The target was a bacterial protein from Pseudomonadota containing an EndoU nuclease domain, a fold associated with RNA cleavage. The site combined a largely hydrophobic surface, formed by helices and strands, with exposed strand backbone and a rim of charged side chains.

Target sequence: MTVIVGGHSTLGNIRVDRVLQTYKNGVYIAQISVWDSDTNQYIAKTNNNGEMLMFPATWTADRILVEIDSAYSNQVDDLDAVRQAEGMWAGISHSGVRIEGYRYPEFTAFPSSTQE

Starting sequence of the 82-residue minibinder: SEEEVIREELERLIRELRRLARKHRRENGIDLEVEVRGNKIIVVLLEDIRDLPEDLRRVLRRIGRVVGRDPDRYREVIISFQ

Backbone model:
């Protein structure tokens, strides 16, 4: 199945093969493929049983950045001690999306597997 | 100027990051892309950052340190799809 997914990633050619679950706020879990220009084909991403958490499909890259900033400005204090020791942060974005990541050594962000 | 030094260092590090990303895509199936939007360096991973090869991690850390010298102007954001 080919789904047109515009502007979601700087990888450019991510194809959503199958949506496994969609949360009410639009975060979804999907199987995806990545375009490989060396072989001119999409290659399925198989790590983590091929399941990838994705920001809502309607979010552009610029929207994702704004939402990450808002989540970081609206952090929650519910991470366990292990995750805190790893340097994790968690926040709720303006749109109600829980975003998690690491503060250091590099700032990272990803949609949480725990959504409302 | 200090801004020019930072910009030139970031450009060098981004070239190195892209070179290493191509290497590891070929050798290990690692998916990492870099997009520069003005003064924002956006790194997109289809991997857990903890699973990245050390040479990739070192360049990402160096970029983080360089942008940290002028955080009002530059930003590195690593988006990880896990």
């Amino acid at each position: 199945m080919t789904v047109i997914v515009g502007g979601h990633s700087t990888l450019g050619n991510i194809r959503v093969d199958r949506v496994l679950q969609t949360y009410k706020n639009g975060v979804y879990i999907a199987q995806i493929s990545v375009w490989d220009s060396d072989t001119n084909q999409y290659i399925a991403k198989t790590n983590n049983n091929g399941e990838m958490l994705m920001f809502p499909a309607t979010w552009t890259a610029d929207r994702i950045l704004v939402e990450i900033d808002s989540a970081y400005s609206n952090q929650v204090d519910d991470l366990d001690a292990v995750r805190q020791a790893e340097g994790m942060w968690a926040g709720i974005s303006h749109s109600g999306v829980r975003i998690e990541g690491y503060r250091y050594p590099e700032f990272t962000a990803f949609p949480s597997s725990t959504q409302e | 100027s200090e801004e020019e030094v930072i910009r030139e260092e970031l450009e060098r590090l981004i070239r190195e990051l892209r070179r290493l990303a191509r290497k590891h895509r070929r050798e290990n199936g690692i998916d990492l892309e870099v997009e520069v939007r003005g003064n924002k360096i956006i790194v997109v991973l289809l991997e857990d950052i903890r699973d990245l090869p050390e040479d990739l991690r070192r360049v990402l850390r160096r970029i983080g340190r360089v942008v940290g010298r002028d955080p009002d102007r530059y930003r590195e954001v690593i988006i990880s799809f896990q």

In the starting design, the binder's third strand made backbone hydrogen bonds to target Phe107, Ala109 and Leu53, and laid Ile79 and Phe81 against target Phe55 and its neighbours. The second strand covered target Leu11 and Leu65, while salt bridges reached target Lys45, Asp62, Asp69 and Glu106. All structures and outcomes described here were computed predictions, not laboratory measurements. Each mutant was made from and compared with the current lead, initially the starting design.

Glu33→Gln, in the binder's first strand, was predicted to impair binding severely. The glutamate had rested against target Thr10, and the mutant could not be placed reliably on the target. Glutamine has nearly the same shape but no charge, which suggested an electrostatic cause, although Glu33 had formed no salt bridge with the target.

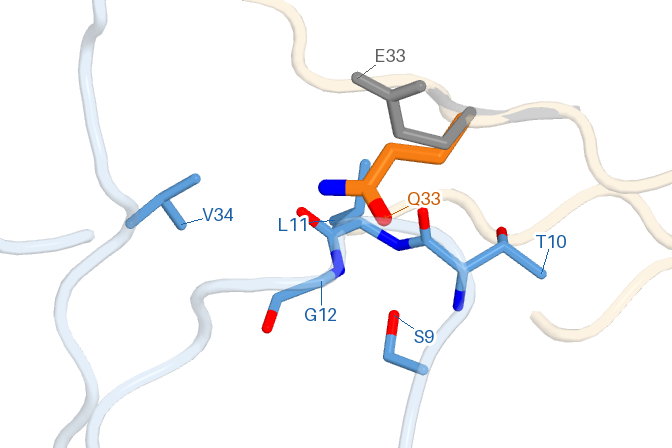
Glu33→Gln overlaid on the earlier pose near target Thr10, Leu11 and Val34, with the old side chain in gray, the new one in orange and target residues in blue. Each close-up shows one of several predicted models, with close polar atoms joined by dashes; the discussion ignores those that don't recur across predictions.

Arg25→Leu, in the first helix, was also predicted to impair binding greatly. Arg25 had made no persistent contact with the target, so the contacts did not explain why the complex became uncertain. An effect on the binder's own fold was one possibility.

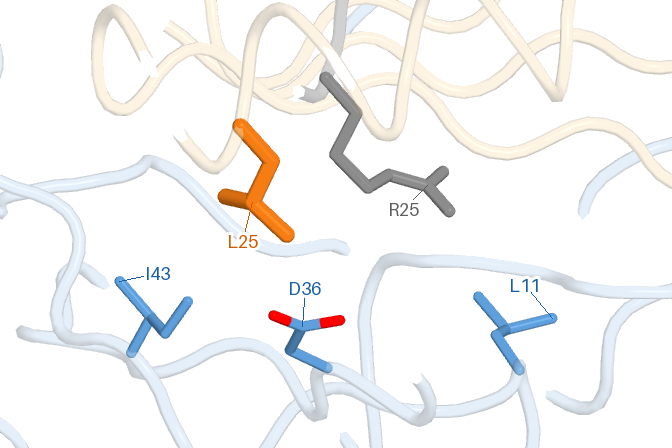
Arg25→Leu, shown with target Leu11, Asp36 and Ile43.

Lys40→Asn left predicted binding essentially unchanged. This second-strand lysine had only grazed target Leu65, and the shorter, neutral asparagine settled against it more fully. The added contact brought no evident benefit, and the mutation was not kept.

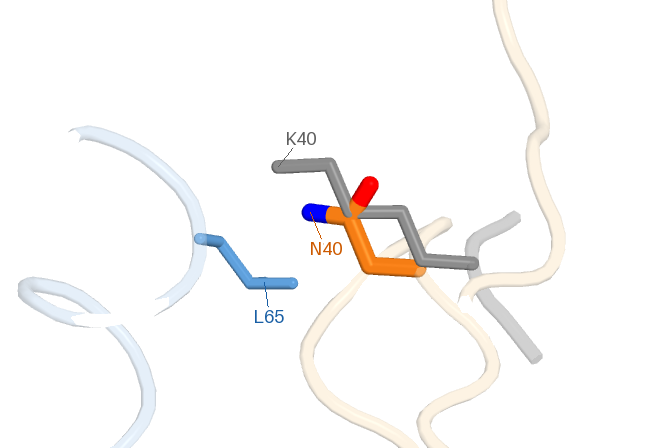
Lys40→Asn beside target Leu65.

Leu46→Asn was predicted to impair binding sharply. From the loop after the second strand, leucine had nestled among target Ile14, Ile32, Met52 and Lys45, and without it no dependable binding mode emerged. An amide buried in such mostly nonpolar surroundings would probably give up water without finding good hydrogen-bond partners.

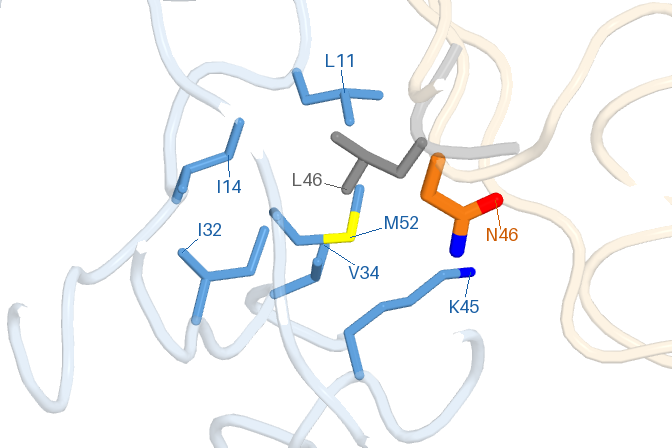
Leu46→Asn overlaid on the earlier pose among target Ile14, Ile32, Lys45 and Met52.

For Ile79→Trp, the prediction was a large impairment of binding. Isoleucine had fitted against target Phe55 and Ile68 from the middle of the paired third strand, whereas the mutant had no well-defined position. Tryptophan is also hydrophobic, but its broad ring may have been impossible to accommodate while the backbones stayed paired.

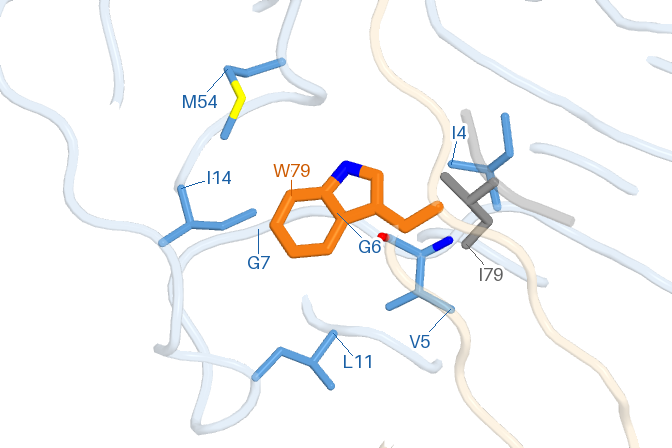
Ile79→Trp, shown with target Ile4, Val5, Leu11, Ile14 and Met54.

Glu35→Asn was predicted to impair binding heavily. Like Glu33 on the same strand, Glu35 had lain against target Thr10, and a neutral amide again left the docking unresolved. Lost charge, shorter reach or asparagine's weak preference for strands could each have contributed.

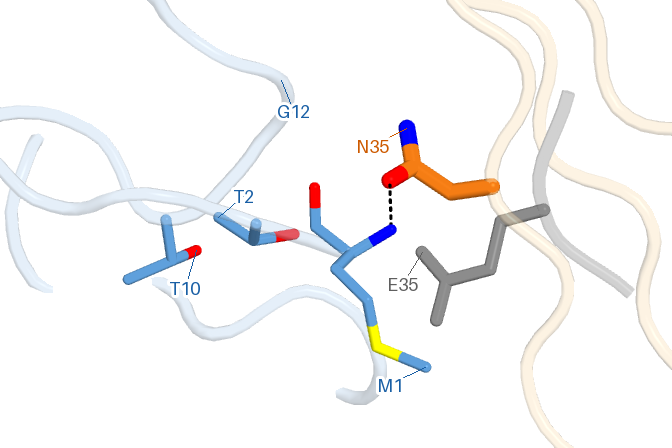
Glu35→Asn, shown with target Met1, Thr2, Thr10 and Gly12.

The loop mutation Glu47→Val was predicted to impair binding. Glutamate had formed a salt bridge with target Lys45, while valine found no lasting partner. Binder Asp31 also lost its packing and salt bridge with that lysine, and binder Leu46 parted from target Ile32. Glu47 may therefore have helped hold Lys45 where neighbouring binder residues could engage it.

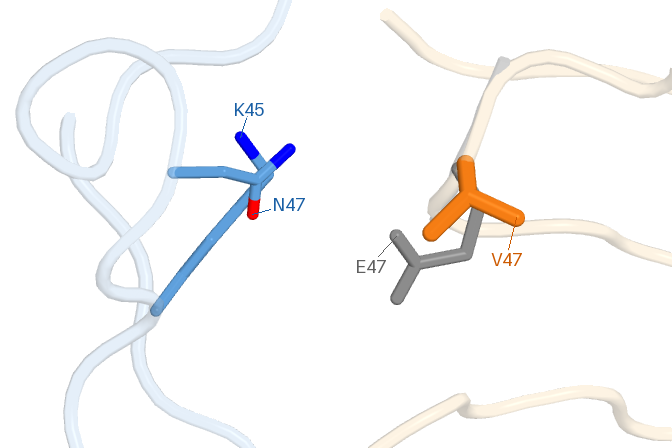
Glu47→Val near target Lys45 and Asn47.

A charge reversal in the third strand, Glu76→Lys, likewise impaired predicted binding. Glu76 had no stable contact with the target, and the lysine merely brushed target Phe110. The binder shifted, however, separating its Asp31 from target Lys45 and its Leu46 from target Ile32. The cost seemed to arise from this displacement of other parts of the interface.

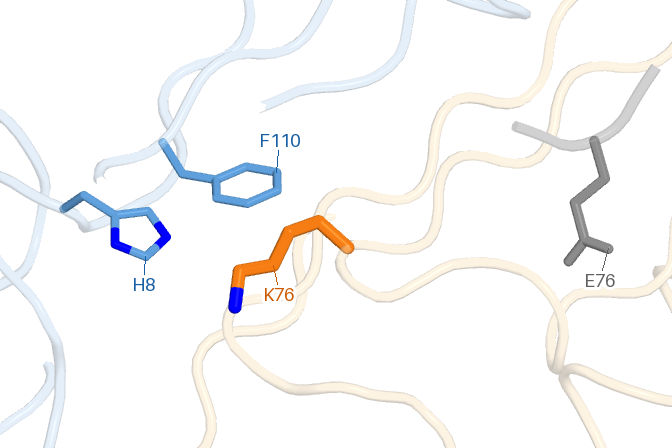
Glu76→Lys near target His8 and Phe110, with the earlier binder overlaid on the new pose.

Glu47→Leu was predicted to impair binding, as valine had been. Leucine made no sustained target contact, the salt bridges from binder positions 31 and 47 to target Lys45 disappeared, and binder Leu46 lost touch with target Ile14. A longer hydrocarbon was apparently no substitute for the carboxylate.

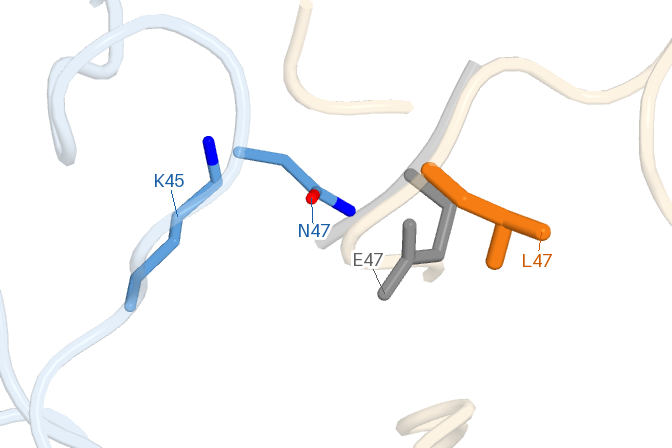
Glu47→Leu near target Lys45 and Asn47.

Val44→Asp, in the second strand, was predicted to impair binding drastically. Valine had covered target Thr10 and Leu11, and the aspartate mutant yielded no credible complex. Burying a charge against leucine is costly, and aspartate also suits a strand less well than valine, so either effect could have been responsible.

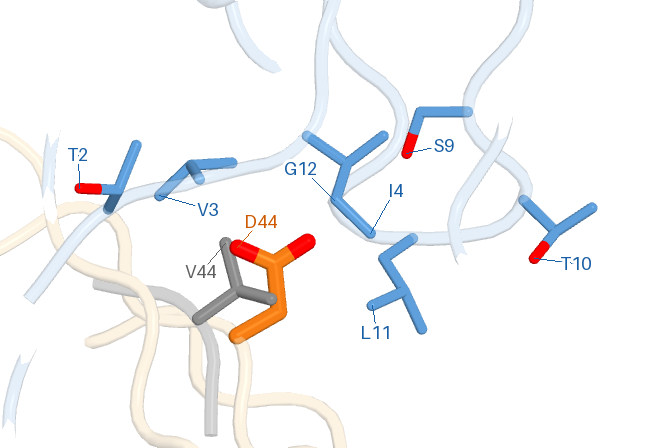
Val44→Asp, shown with target Ser9, Thr10, Leu11 and Gly12.

At the same position, Val44→Phe was predicted to improve binding. The ring lay against target His8, in place of valine's contacts with Thr10 and Leu11. Taken with the aspartate result, this suggested a surface that preferred a nonpolar partner and had room for a larger one. The mutant became the current lead, and Phe44 was carried forward.

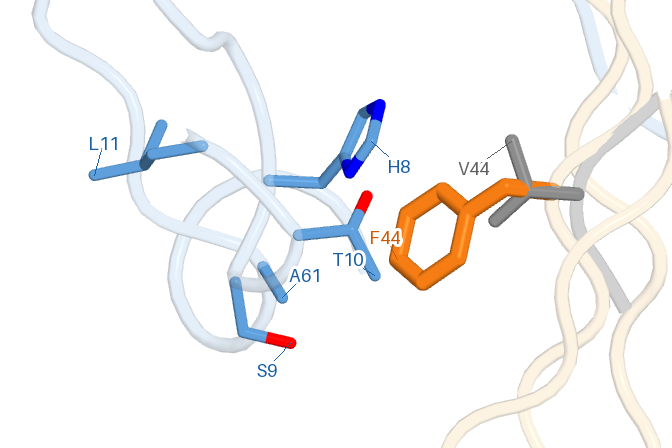
Val44→Phe among target His8, Thr10, Leu11 and Ala61.

On this background, Glu47→Arg was predicted to impair binding severely. A positive group replaced the salt-bridge partner of target Lys45, and the binder's placement became unreliable. Repulsion would explain why reversing the charge appeared more damaging than removing it with valine or leucine.

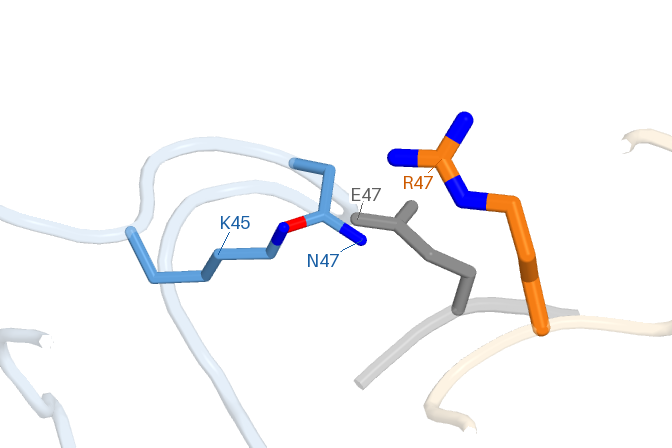
Glu47→Arg overlaid on the earlier pose near target Lys45 and Asn47.

Lys40→Pro greatly impaired predicted binding. Lysine's glancing contact with target Leu65 seemed too slight to account for the loss of a defined complex, particularly as asparagine had been tolerated. More likely, proline disturbed the second strand, since its ring restricts the backbone and removes an amide hydrogen used in sheet pairing.

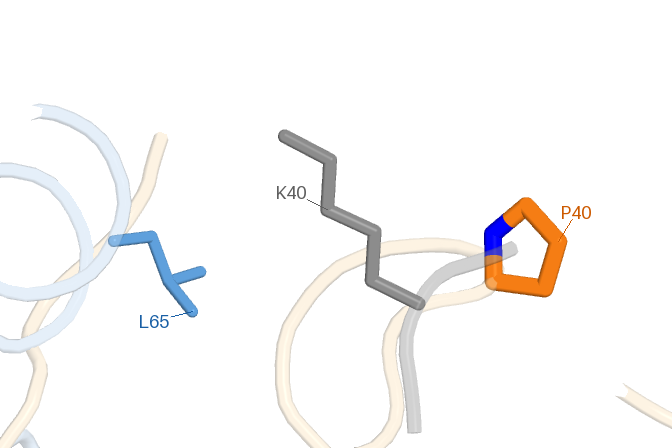
Lys40→Pro overlaid on the earlier pose beside target Leu65.

Phe81→Arg was predicted to impair binding by a wide margin. Near the end of the third strand, the phenyl ring had rested on target Met54 and Phe55. With arginine no convincing arrangement was found, probably because this nonpolar patch could not compensate a buried charge.

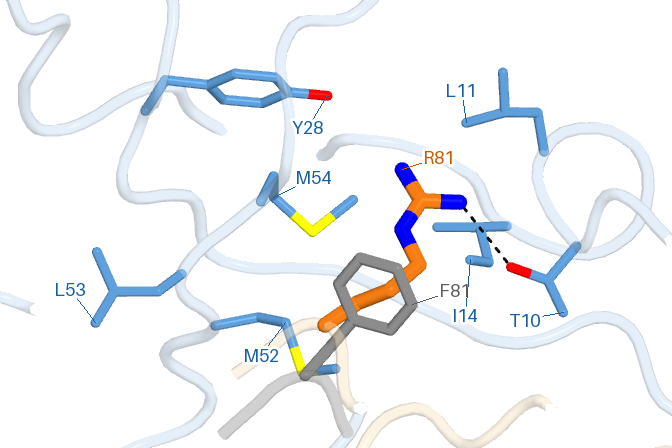
Phe81→Arg, shown with target Tyr28, Met52, Leu53 and Met54.

With Phe81→Leu, binding was predicted to stay about the same. Leucine kept the contacts with target Met54 and Phe55 and added Pro111. Elsewhere, binder Leu46 gained contact with target Lys45, while binder Ile79 and Ser80 drew away from target Ile64 and Phe110, respectively. The position appeared to need hydrophobicity more than aromaticity, and the current lead retained phenylalanine.

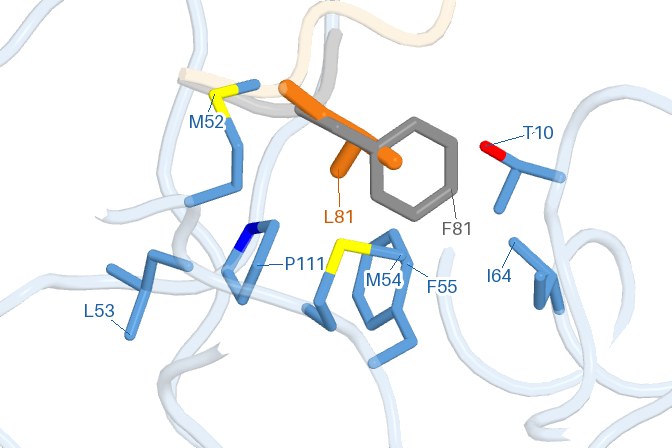
Phe81→Leu among target Met54, Phe55 and Pro111.

Ile79→Leu, an exchange between isomers, was predicted to impair binding profoundly. In the current lead, isoleucine had fitted among target Phe55, Ile64 and Ile68, but the leucine mutant could not be docked with any certainty. Since tryptophan had also fared badly, the requirement seemed to be for a particular shape, perhaps together with the strand preference of a β-branched residue.

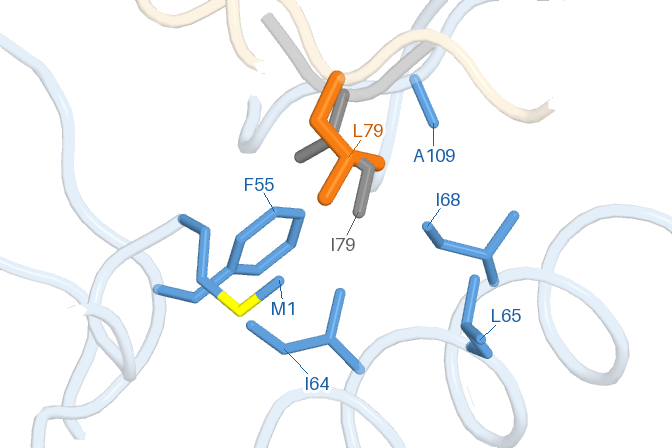
Ile79→Leu, shown with target Phe55, Ile64, Leu65 and Ile68.

A major impairment of binding was also predicted for Ile78→Ser. Isoleucine had leaned on target Glu106 and Thr108 while its backbone hydrogen-bonded to target Phe107 and Ala109. Serine could in principle make the same backbone bonds, yet the mutant had no settled binding mode. The larger side chain may have shielded those bonds and helped keep the strand extended.

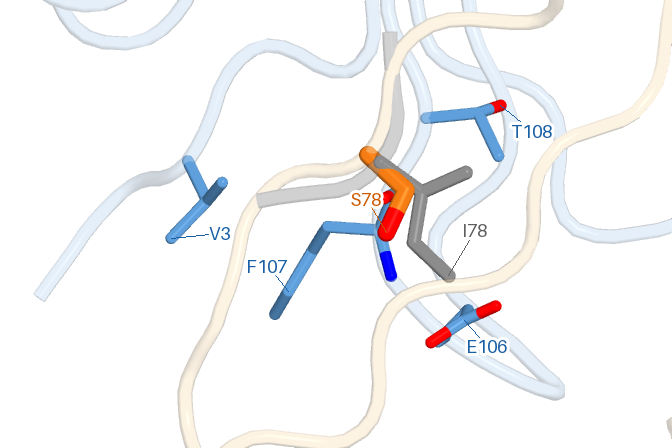
Ile78→Ser, shown with target Glu106, Phe107 and Thr108.

Ile42→Val, in the second strand, was predicted to improve binding. Valine kept both the β-branch and the contact with target Leu65. Binder Leu46 gained packing against target Lys45 and lost it with Met52, binder Asp31 no longer lay against Lys45 but kept its salt bridge, and binder Arg50 lost a salt bridge to target Glu86. The smaller side chain may have let the sheet seat more comfortably, though these contacts did not clearly explain the gain. Val42 joined Phe44 in the current lead.

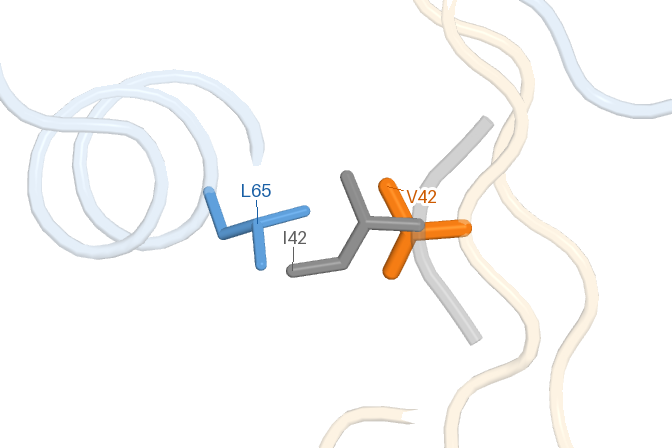
Ile42→Val beside target Leu65.

Leu46→Ile made no appreciable difference to predicted binding. Isoleucine still touched target Ile14, Ile32 and Lys45, but exchanged Leu11 for Val34 and lacked the backbone hydrogen bond to target Asn47. Binder Glu35 gained hydrogen bonds to target Thr10, while binder Glu33 left target Leu11 and binder Glu47 lost its salt bridge. The gains and losses apparently balanced in a pocket that accepted either aliphatic isomer, and the mutation was not retained.

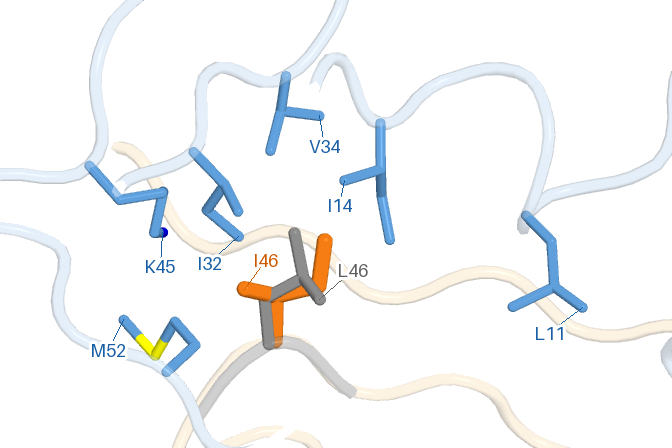
Leu46→Ile among target Leu11, Ile14, Ile32, Val34, Lys45 and Met52.

The best design overall was Ile42→Val/Val44→Phe, which was predicted to bind far better than the starting design. In its confidently modelled interface, Val42 met target Leu65, and Phe44 now lay against target Leu11 and Ala61.

Final sequence: SEEEVIREELERLIRELRRLARKHRRENGIDLEVEVRGNKIVVFLLEDIRDLPEDLRRVLRRIGRVVGRDPDRYREVIISFQ

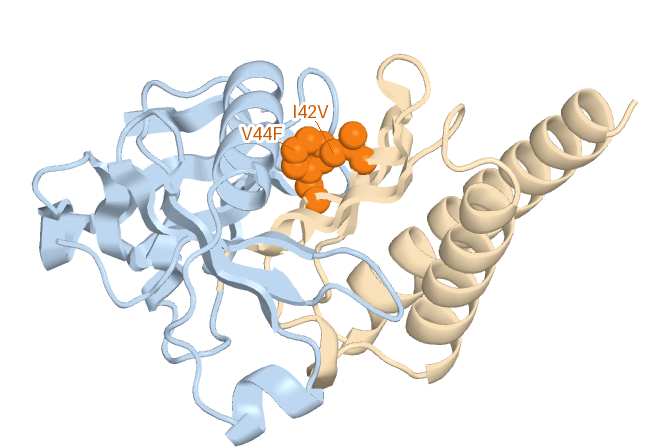
The whole final complex, with the target in pale blue, the binder in pale orange and the side chains of Ile42→Val/Val44→Phe as orange spheres.

The predictions favored a binder that paired its third strand with the target's backbone and supported that pairing with well-fitted hydrophobic side chains. They called for isoleucine over serine at binder position 78, and for isoleucine at 79, where even leucine was rejected. Position 81 accepted phenylalanine or leucine, and position 46 leucine or isoleucine. On the second strand, the preferred combination was a compact valine at 42, facing target Leu65, and a larger phenylalanine at 44, beside target Leu11.

Around this core, the predictions favored glutamate at binder position 47, near target Lys45, and the original Glu33, Glu35, Glu76 and Arg25, whose importance was not evident from their direct contacts. They disfavored polar or charged side chains at binder positions 44, 46, 78 and 81, altered bulk or branching at 79, a hydrophobic or especially a positive residue at 47, and proline at 40 in the second strand.